Researcher: The target is a BppU N-terminal domain-containing protein from an Acidobacteriota bacterium: MPAGIYNFTCDQGATFERVIEITNYDDSIVDLSGKTGRMQVRKDIESASALIELTTENNRMTFDSNAGSITLLISAADTAALQFSGIYDLEVVSSDGTVDRVLQGIFDLDENVTT

The starting nanobody, numbered sequentially along its chain, is: EVQLQASGGGLVQAGGSLRLSCAASGRTDSIYAMAWFRQAPGKEREFVTAIVLVDGIRSYTDSVKGRFTISRDNAKNTVYLEMNSLKPEDTAVYYCATLVDGLYKDVFIAGDYDYWGQGTQVTVSS

Modelled complex:
């Protein structure tokens, strides 16, 4: 299943919080039970390191298995430290090691004029 | 050009439910996403929920997660907002909006939306 294109705008210095519900072709909720997630934002595909990483293990990503939703969270301190826009994908990892790339797109940093 | 007609608002007790609808007409074949925003008196318009029509990916503001559900009827070019467990802080004018071209646009950003409905008042009393 190809990754859905979904762009984000992150206001530098503000808390970034997004709730996204992924659905199957029949509009049923995707089963996230027992799965983990990771999202890397990179300046470009060849960058050696991520600008920021969101995972179900670092408090920047939460799955609601009953609702099929993914919550993304970056603190205001962490968004203030970001300096570049990037591209991202979001992967869901099953317990058997299967990796599904469910979202991809632009992560656009809106730089803070007032500091 | 797209015209949007929102309806279904009203007065409801806290804990109650309402269902809003937004019907699109005009050049509807180019719509990428449809969304609901709301504006309480003295506050900025805020994102509530959106659906991307091609793949059904839905988004919600955190405060309505689990209480509000967006759905669509593509045959009628209509989206619905099912609102449950309503709270007084949900009181606002609810606006429907469409985003025509999704390239480089973010469904959470009001300024990225191309066409707006006139709004429907939702009032939640204690």
């Amino acid at each position: 299943m190809p990754a859905g294109i979904y762009n984000f705008t992150c206001d530098q210095g503000a808390t970034f919080e997004r709730v996204i519900e992924i659905t199957n072709y029949d509009d049923s909720i995707v089963d996230l039970s027992g799965k983990t997630g990771r999202m890397q934002v990179r300046k470009d595909i060849e960058s050696a390191s991520a600008l920021i990483e969101l995972t179900t293990e670092n408090n920047r990503m939460t799955f609601d298995s009953n609702a099929g939703s993914i919550t993304l969270l970056i603190s205001a301190a962490d968004t203030a430290a970001l300096q570049f826009s990037g591209i991202y994908d979001l992967e869901v990892v099953s317990s058997d090691g299967t990796v599904d790339r469910v979202l991809q797109g632009i992560f656009d940093l809106d730089e803070n004029v007032t500091t | 050009e797209v015209q949007l007609q929102a309806s279904g608002g009203g007065l409801v007790q806290a804990g109650g439910s309402l269902r809003l609808s937004c019907a699109a007409s005009g050049r509807t074949d180019s719509i990428y996403a449809m969304a609901w925003f709301r504006q309480a008196p003295g506050k900025e318009r805020e994102f509530v929920t959106a659906i991307v029509l091609v793949d059904g990916i839905r988004s919600y503001t955190d405060s309505v997660k689990g209480r509000f559900t967006i759905s669509r009827d593509n045959a009628k070019n209509t989206v619905y907002l099912e609102m449950n467990s309503l709270k007084p802080e949900d009181t606002a004018v609810y606006y429907c909006a469409t985003l025509v071209d999704g390239l480089y646009k973010d469904v959470f950003i009001a300024g990225d939306y191309d066409y707006w409905g006139q709004g429907t008042q939702v009032t939640v009393s204690s």

Every structure and effect discussed here is computed rather than measured.

The first round is Tyr104Arg in the binder's CDR3, where tyrosine packs against target Ile106. Does it improve complementarity?

Modeller: No, predicted binding is about the same. Arginine also rests on Ile106, probably using its hydrocarbon stem in place of the ring. The starting design remains the parent sequence.

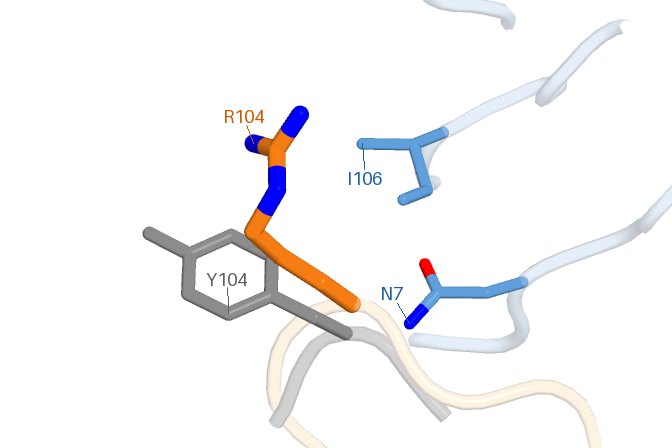
Tyr104Arg beside target Asn7 and Ile106, with the old side chain gray, the new one orange and target residues blue. These views use one predicted model apiece and draw its polar contacts as dashes; the text goes by what most predictions agree on, which may be fewer bonds.

Researcher: Should I prioritize Asp55Ser, Gly56Ser and Asp106His? The CDR2 pair make backbone hydrogen bonds to target Thr23, while Asp106 lies against target Asn7, Phe8 and Thr9, hydrogen bonding to the last.

Modeller: No, predicted binding falls sharply, and no reliable complex emerges. Histidine may disrupt the bonds to Thr9, though the serines could also be responsible.

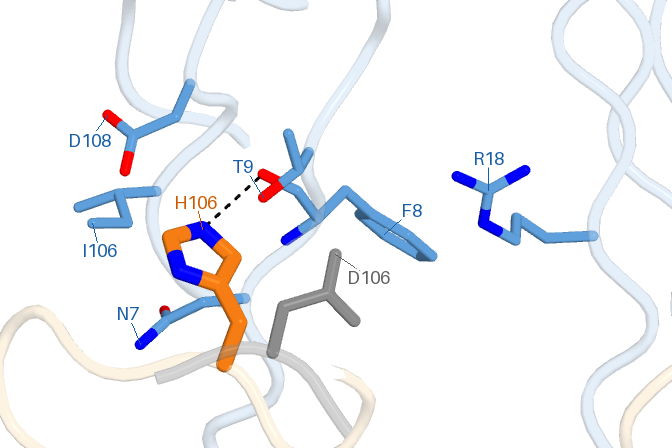
Asp106His near target Asn7, Phe8, Thr9 and Arg18.

Researcher: Are Ile57Thr, Ser59Tyr and Phe108Pro together harmful or helpful? Ile57 contacts target Tyr6 and Ile22, Ser59 hydrogen bonds to Tyr6, and Phe108 touches target Tyr6, Arg18 and Ile20.

Modeller: Very harmful in the prediction, leaving the binder's position uncertain. All three surround Tyr6, so lost packing or crowding there is plausible.

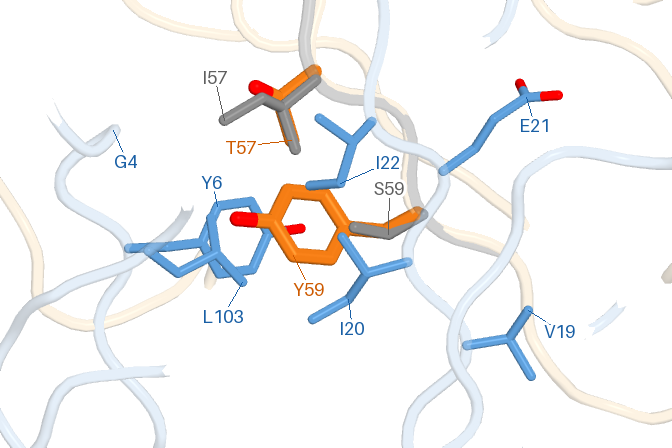
Ile57Thr and Ser59Tyr laid onto the parent's pose, near target Tyr6, Ile20 and Ile22.

Researcher: Summarise the consequence of Asp112Asn, at a CDR3 position without lasting target contact.

Modeller: Essentially unaltered predicted binding, so it isn't kept. Asn112 also stays clear, and changes elsewhere seem to cancel: Asp106 gains a salt bridge to target Arg18, for instance, while Asp55 loses its bond to Thr23.

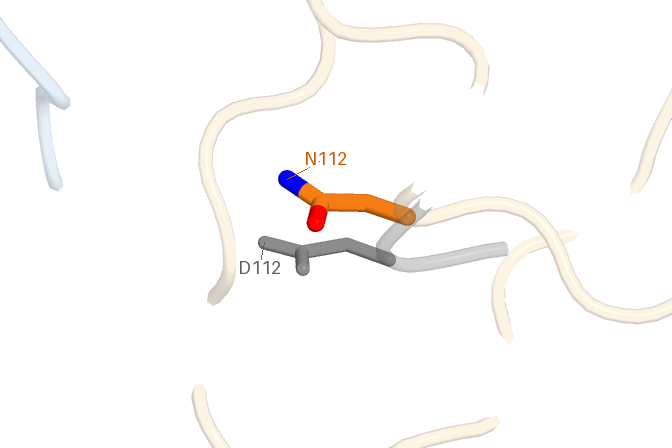
Asp112Asn, with no target residue close enough to draw.

Researcher: Does Arg58Asn with Asp106Trp gain or lose affinity? Arg58 in CDR2 packs on target Glu21 and pairs with its backbone; Asp106 holds target Thr9.

Modeller: It loses much of its predicted affinity and has no convincing docked position. Tryptophan may be too bulky for the aspartate's polar site, but its effect isn't isolated.

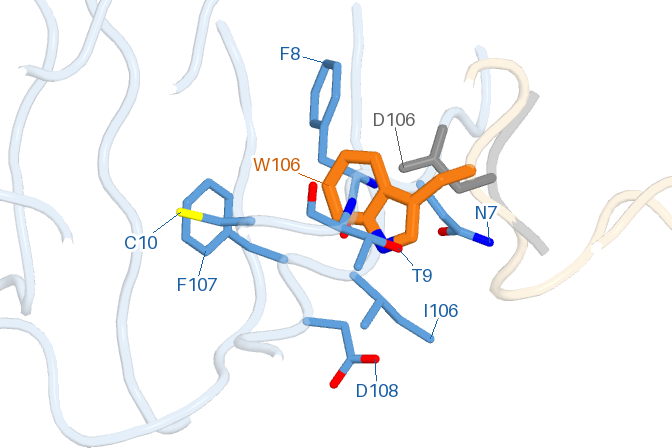
Asp106Trp laid onto the parent's pose, near target Asn7, Phe8 and Thr9.

Researcher: Do Arg58Asp and Phe108Tyr improve complementarity? Arg58 sits against target Glu21, and Phe108 against target Tyr6, Arg18 and Ile20.

Modeller: No, modelled binding is far worse, with no dependable pose. Aspartate may repel Glu21, or the added hydroxyl may fit poorly.

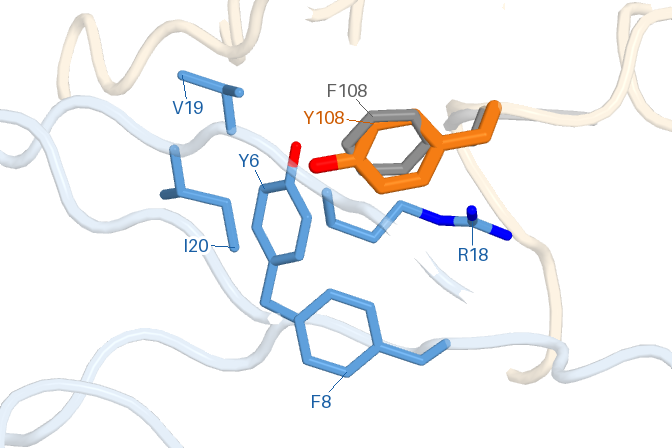
Phe108Tyr laid onto the parent's pose, near target Tyr6, Arg18 and Ile20.

Researcher: Should I prioritize Gly56Asn with Phe108Glu? This replaces the glycine bonded to target Thr23 and the ring beside target Arg18.

Modeller: Yes, predicted binding rises, and this becomes the parent sequence. Asn56 hydrogen bonds to target Asp27, Glu108 and Asp106 both form salt bridges with Arg18, and Ile57 now reaches target Gly4 and Leu103. Charge pairing plausibly outweighs the lost links from Asp55 to Thr23 and binder Arg72 to Asp27, though neither mutation can claim the credit alone.

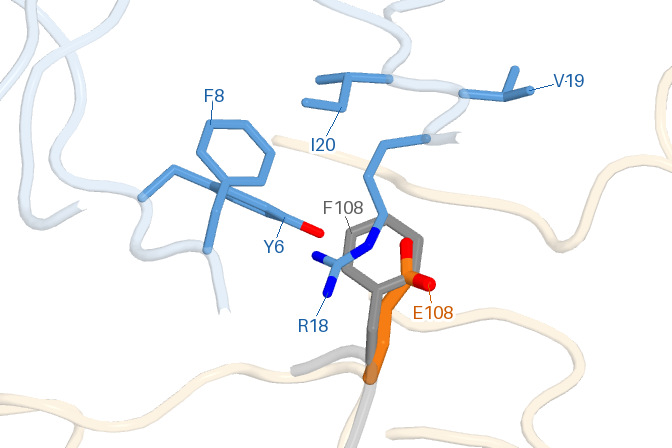
Phe108Glu near target Tyr6, Arg18 and Ile20.

Researcher: On this parent, is Asp112Asn harmful or helpful? Asp112 still has no stable contact.

Modeller: Helpful in the prediction, so it joins the parent sequence. Arg58 gains a salt bridge to target Asp27 and Glu108 a hydrogen bond to target Tyr6, while binder Tyr32, Asn56 and Gly102 lose hydrogen bonds. Asn112 itself stays off the target, so the effect seems indirect and dependent on the surrounding sequence.

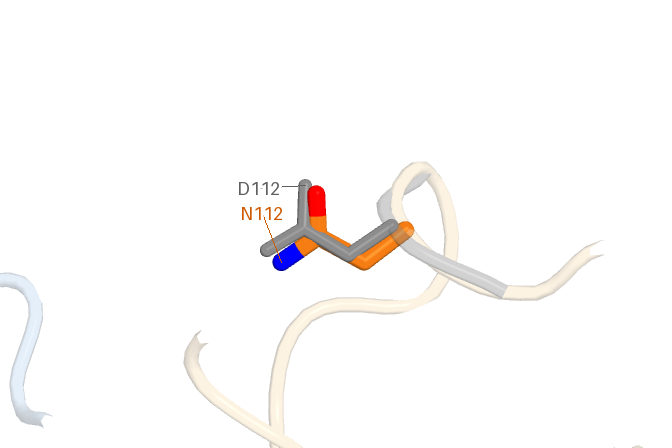
Asp112Asn, with no target residue near enough to show.

Researcher: Summarise Leu103Phe, Lys105Ser and Ile109Tyr in CDR3. Binder Leu103 has no regular contact, Lys105 grazes target Asn7, and Ile109 rests on target Thr9.

Modeller: Greatly reduced predicted binding, without a trustworthy pose. Tyrosine might crowd Thr9, but the contacts don't identify a cause.

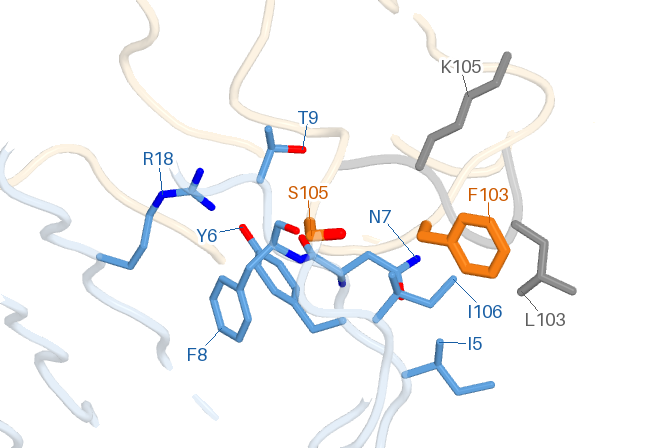
Leu103Phe and Lys105Ser laid onto the parent's pose, near target Tyr6, Asn7 and Ile106.

Researcher: Does Arg58His with Tyr104Gly gain or lose affinity? Arg58 now forms salt bridges with target Glu21 and Asp27, and Tyr104 covers target Ile106.

Modeller: It loses predicted affinity. His58 keeps the backbone pairing and hydrogen bonds to Glu21, but the salt bridges vanish, and Gly104 only brushes Asn7 and Ile106. New bonds from Asn56 to target Thr23 apparently cannot repay the lost charge and packing.

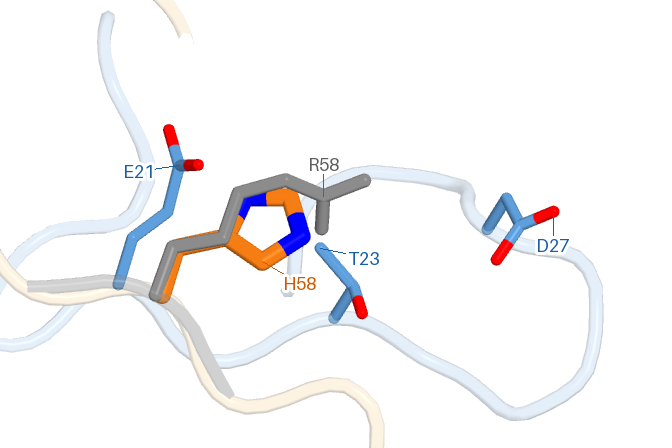
Arg58His near target Glu21, Thr23 and Asp27.

Researcher: Do Asp106Tyr, Val107Thr and Glu108Trp improve complementarity? Both acids pair with target Arg18, and Val107 leans on target Tyr6.

Modeller: No, predicted binding worsens greatly, and the complex is poorly defined. Removing both of Arg18's acidic partners is a likely contributor.

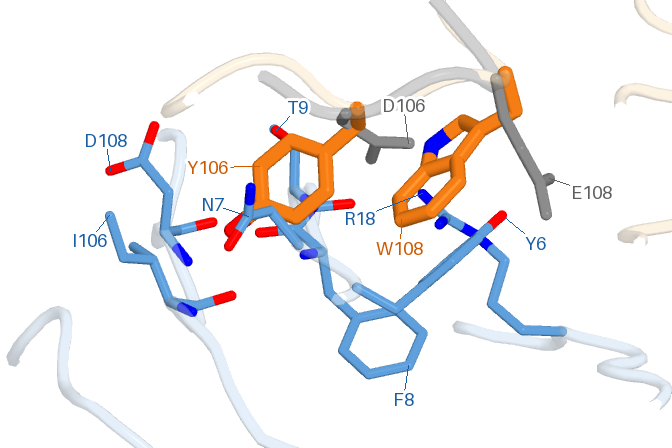
Asp106Tyr and Glu108Trp laid onto the parent's pose, near target Tyr6, Thr9 and Arg18.

Researcher: Should I prioritize Tyr104Arg on the current parent, where tyrosine still touches target Ile106?

Modeller: No particular reason to; predicted binding hardly moves, and the parent sequence stays. Arginine again preserves that contact, suggesting a ring is unnecessary.

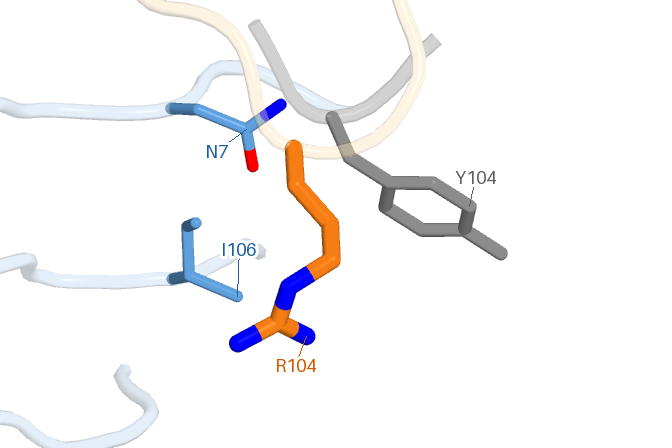
Tyr104Arg next to target Asn7 and Ile106.

Researcher: Is Ile57Arg harmful or helpful? Ile57 nestles against target Gly4, Tyr6 and Leu103.

Modeller: Severely harmful in the prediction, with no credible pose. This mutation acts alone, and a long, charged side chain probably suits that largely hydrophobic patch badly.

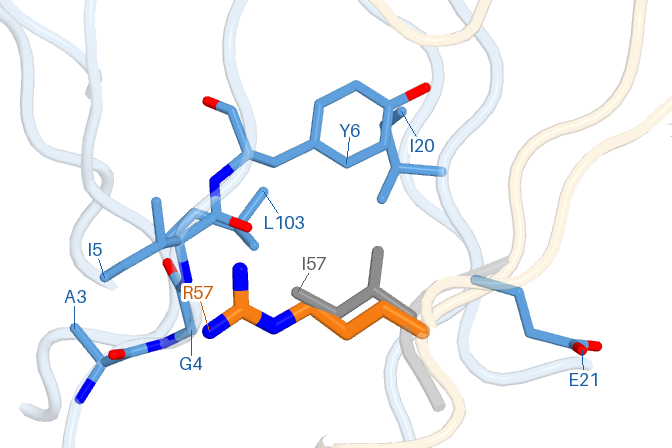
Ile57Arg laid onto the parent's pose, near target Gly4, Tyr6 and Leu103.

Researcher: Summarise Ile57Asn with Leu103Lys. Ile57 occupies that same patch, while the binder's Leu103 makes no consistent contact.

Modeller: Strongly reduced predicted binding, again with uncertain placement. That fits a need for a nonpolar residue at 57, although the lysine may contribute.

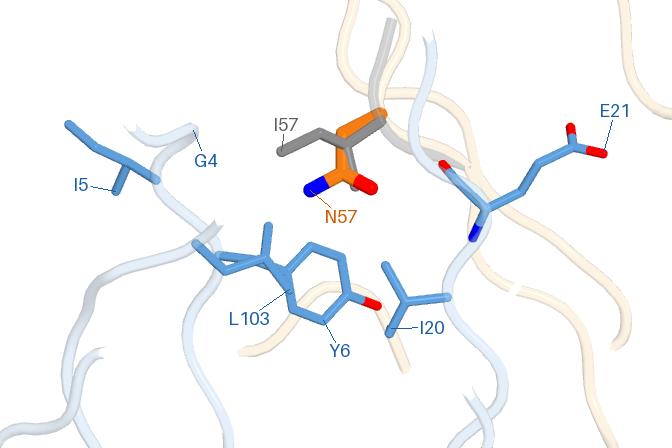
Ile57Asn laid onto the parent's pose, near target Gly4, Tyr6 and Leu103.

Researcher: Does Arg58Trp with Glu108Gln gain or lose affinity? Arg58 pairs with target Glu21 and Asp27, and Glu108 with target Arg18 and Tyr6.

Modeller: Predicted affinity drops steeply, and no clear pose remains. Neither replacement is charged, so losing salt bridges on both loops may explain it.

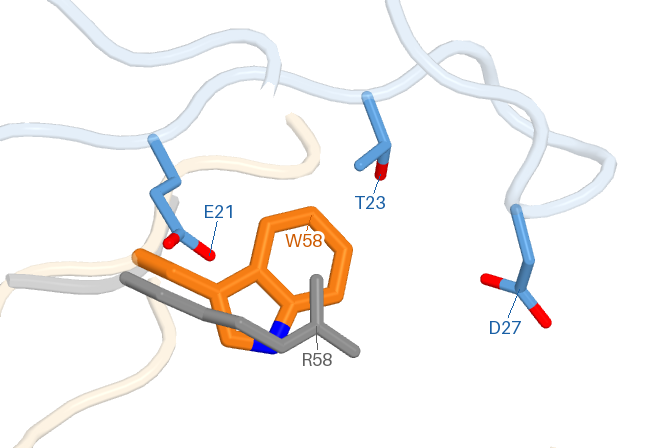
Arg58Trp near target Glu21, Thr23 and Asp27.

Researcher: Do Arg58Tyr, Asp106Phe and Ile109Leu improve complementarity? Arg58 engages target Glu21 and Asp27, Asp106 target Thr9 and Arg18, and Ile109 target Thr9.

Modeller: No, predicted binding is much worse, and the binder shifts. Tyr58 merely packs on Glu21, Phe106 lies against target Asn7 and Asp108, and Leu109 loses contact. Binder Tyr60 also loses its backbone pairing with target Val19. The rings seem unable to replace the polar bonds that position the binder.

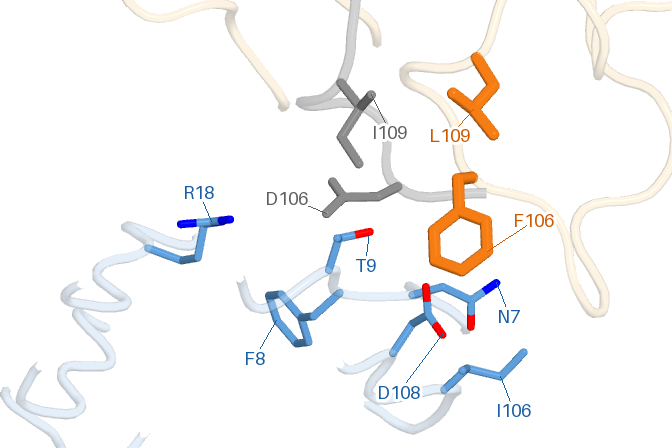
Asp106Phe and Ile109Leu near target Asn7, Thr9, Arg18 and Asp108.

Researcher: Should I prioritize Ser59Gly, Leu103Phe and Tyr104Arg? Ser59 packs on and hydrogen bonds to target Tyr6, binder Leu103 lacks a steady partner, and Tyr104 meets target Ile106.

Modeller: Yes, predicted binding rises, and all three enter the parent sequence. Gly59 only skims the target, Phe103 stays clear, and Arg104 keeps Ile106. Tyr60 gains packing on Val19 and a hydrogen bond to Glu21, while Glu108 packs on Tyr6. Since Tyr104Arg alone is neutral, glycine may be letting its neighbours settle closer, but that isn't isolated.

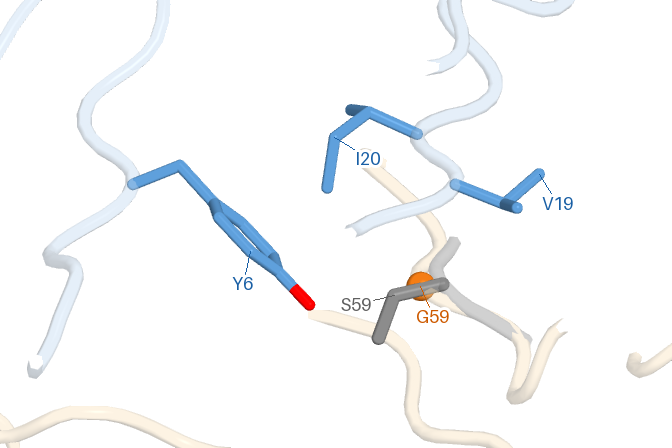
Ser59Gly near target Tyr6, Val19 and Ile20.

Researcher: Are Gly59Asn, Arg104Thr and Ile109Pro harmful or helpful? Gly59 lightly touches target Tyr6, Val19 and Ile20, Arg104 rests on target Ile106, and Ile109 on target Thr9.

Modeller: Very harmful in the prediction. Asn59 bonds to and packs on Tyr6, but Glu108 loses its hold there. Thr104 trades Ile106 for a backbone bond to target Asn7, Lys105 loses its own bond to Asn7, and Pro109 leaves Thr9. Crowding at 59 or a proline-distorted CDR3 could be responsible.

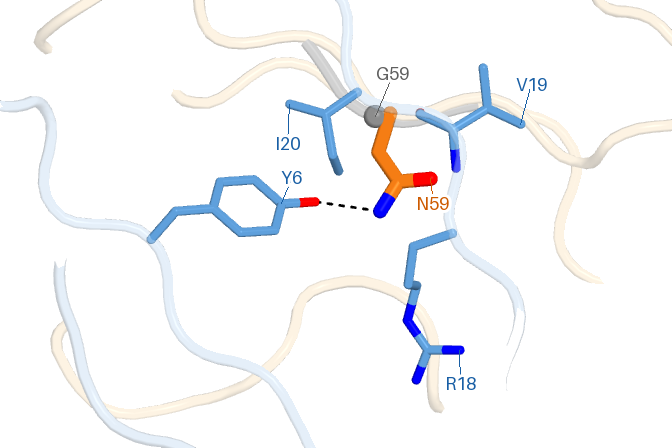
Gly59Asn near target Tyr6, Arg18, Val19 and Ile20.

Researcher: Which design is best overall, and what does this target want?

Modeller: The best carries Gly56Asn, Ser59Gly, Leu103Phe, Tyr104Arg, Phe108Glu and Asp112Asn. It has a confidently modelled interface and far better predicted binding than the start: EVQLQASGGGLVQAGGSLRLSCAASGRTDSIYAMAWFRQAPGKEREFVTAIVLVDNIRGYTDSVKGRFTISRDNAKNTVYLEMNSLKPEDTAVYYCATLVDGFRKDVEIAGNYDYWGQGTQVTVSS

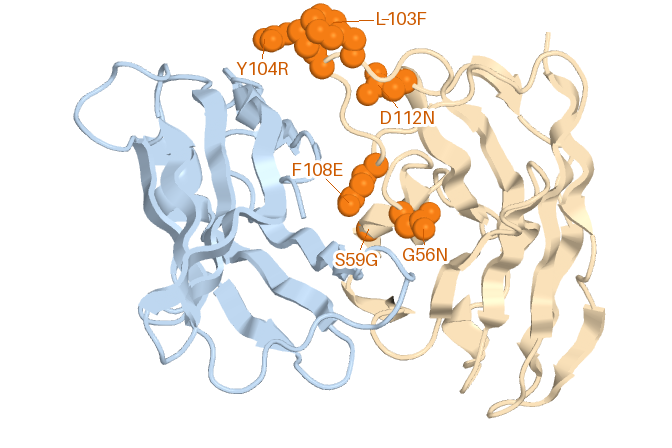
The final complex, with the target pale blue, the binder pale orange and side chains that differ from the start as orange spheres.

The predictions favor complementary charges around nonpolar packing. Binder Arg58 meets target Glu21 and Asp27, while Asp106 and Glu108 meet target Arg18, with Asp106 also bonding to Thr9. The backbones of Arg58 and Tyr60 pair with the target strand at Glu21 and Val19.

Target Tyr6 is best surrounded by hydrophobic Val52, Ile57 and Val107, with little bulk at binder position 59. Ile109 covers target Thr9, and position 104 suits a side chain long enough to reach target Ile106, whether tyrosine or arginine. Neutral Asn112 is favored once Asn56 and Glu108 are present.

The predictions argue most directly against arginine at 57. They also disfavor polar residues there, replacing Arg58, rings at 106 and proline in this stretch of CDR3, though that evidence comes from combined mutations.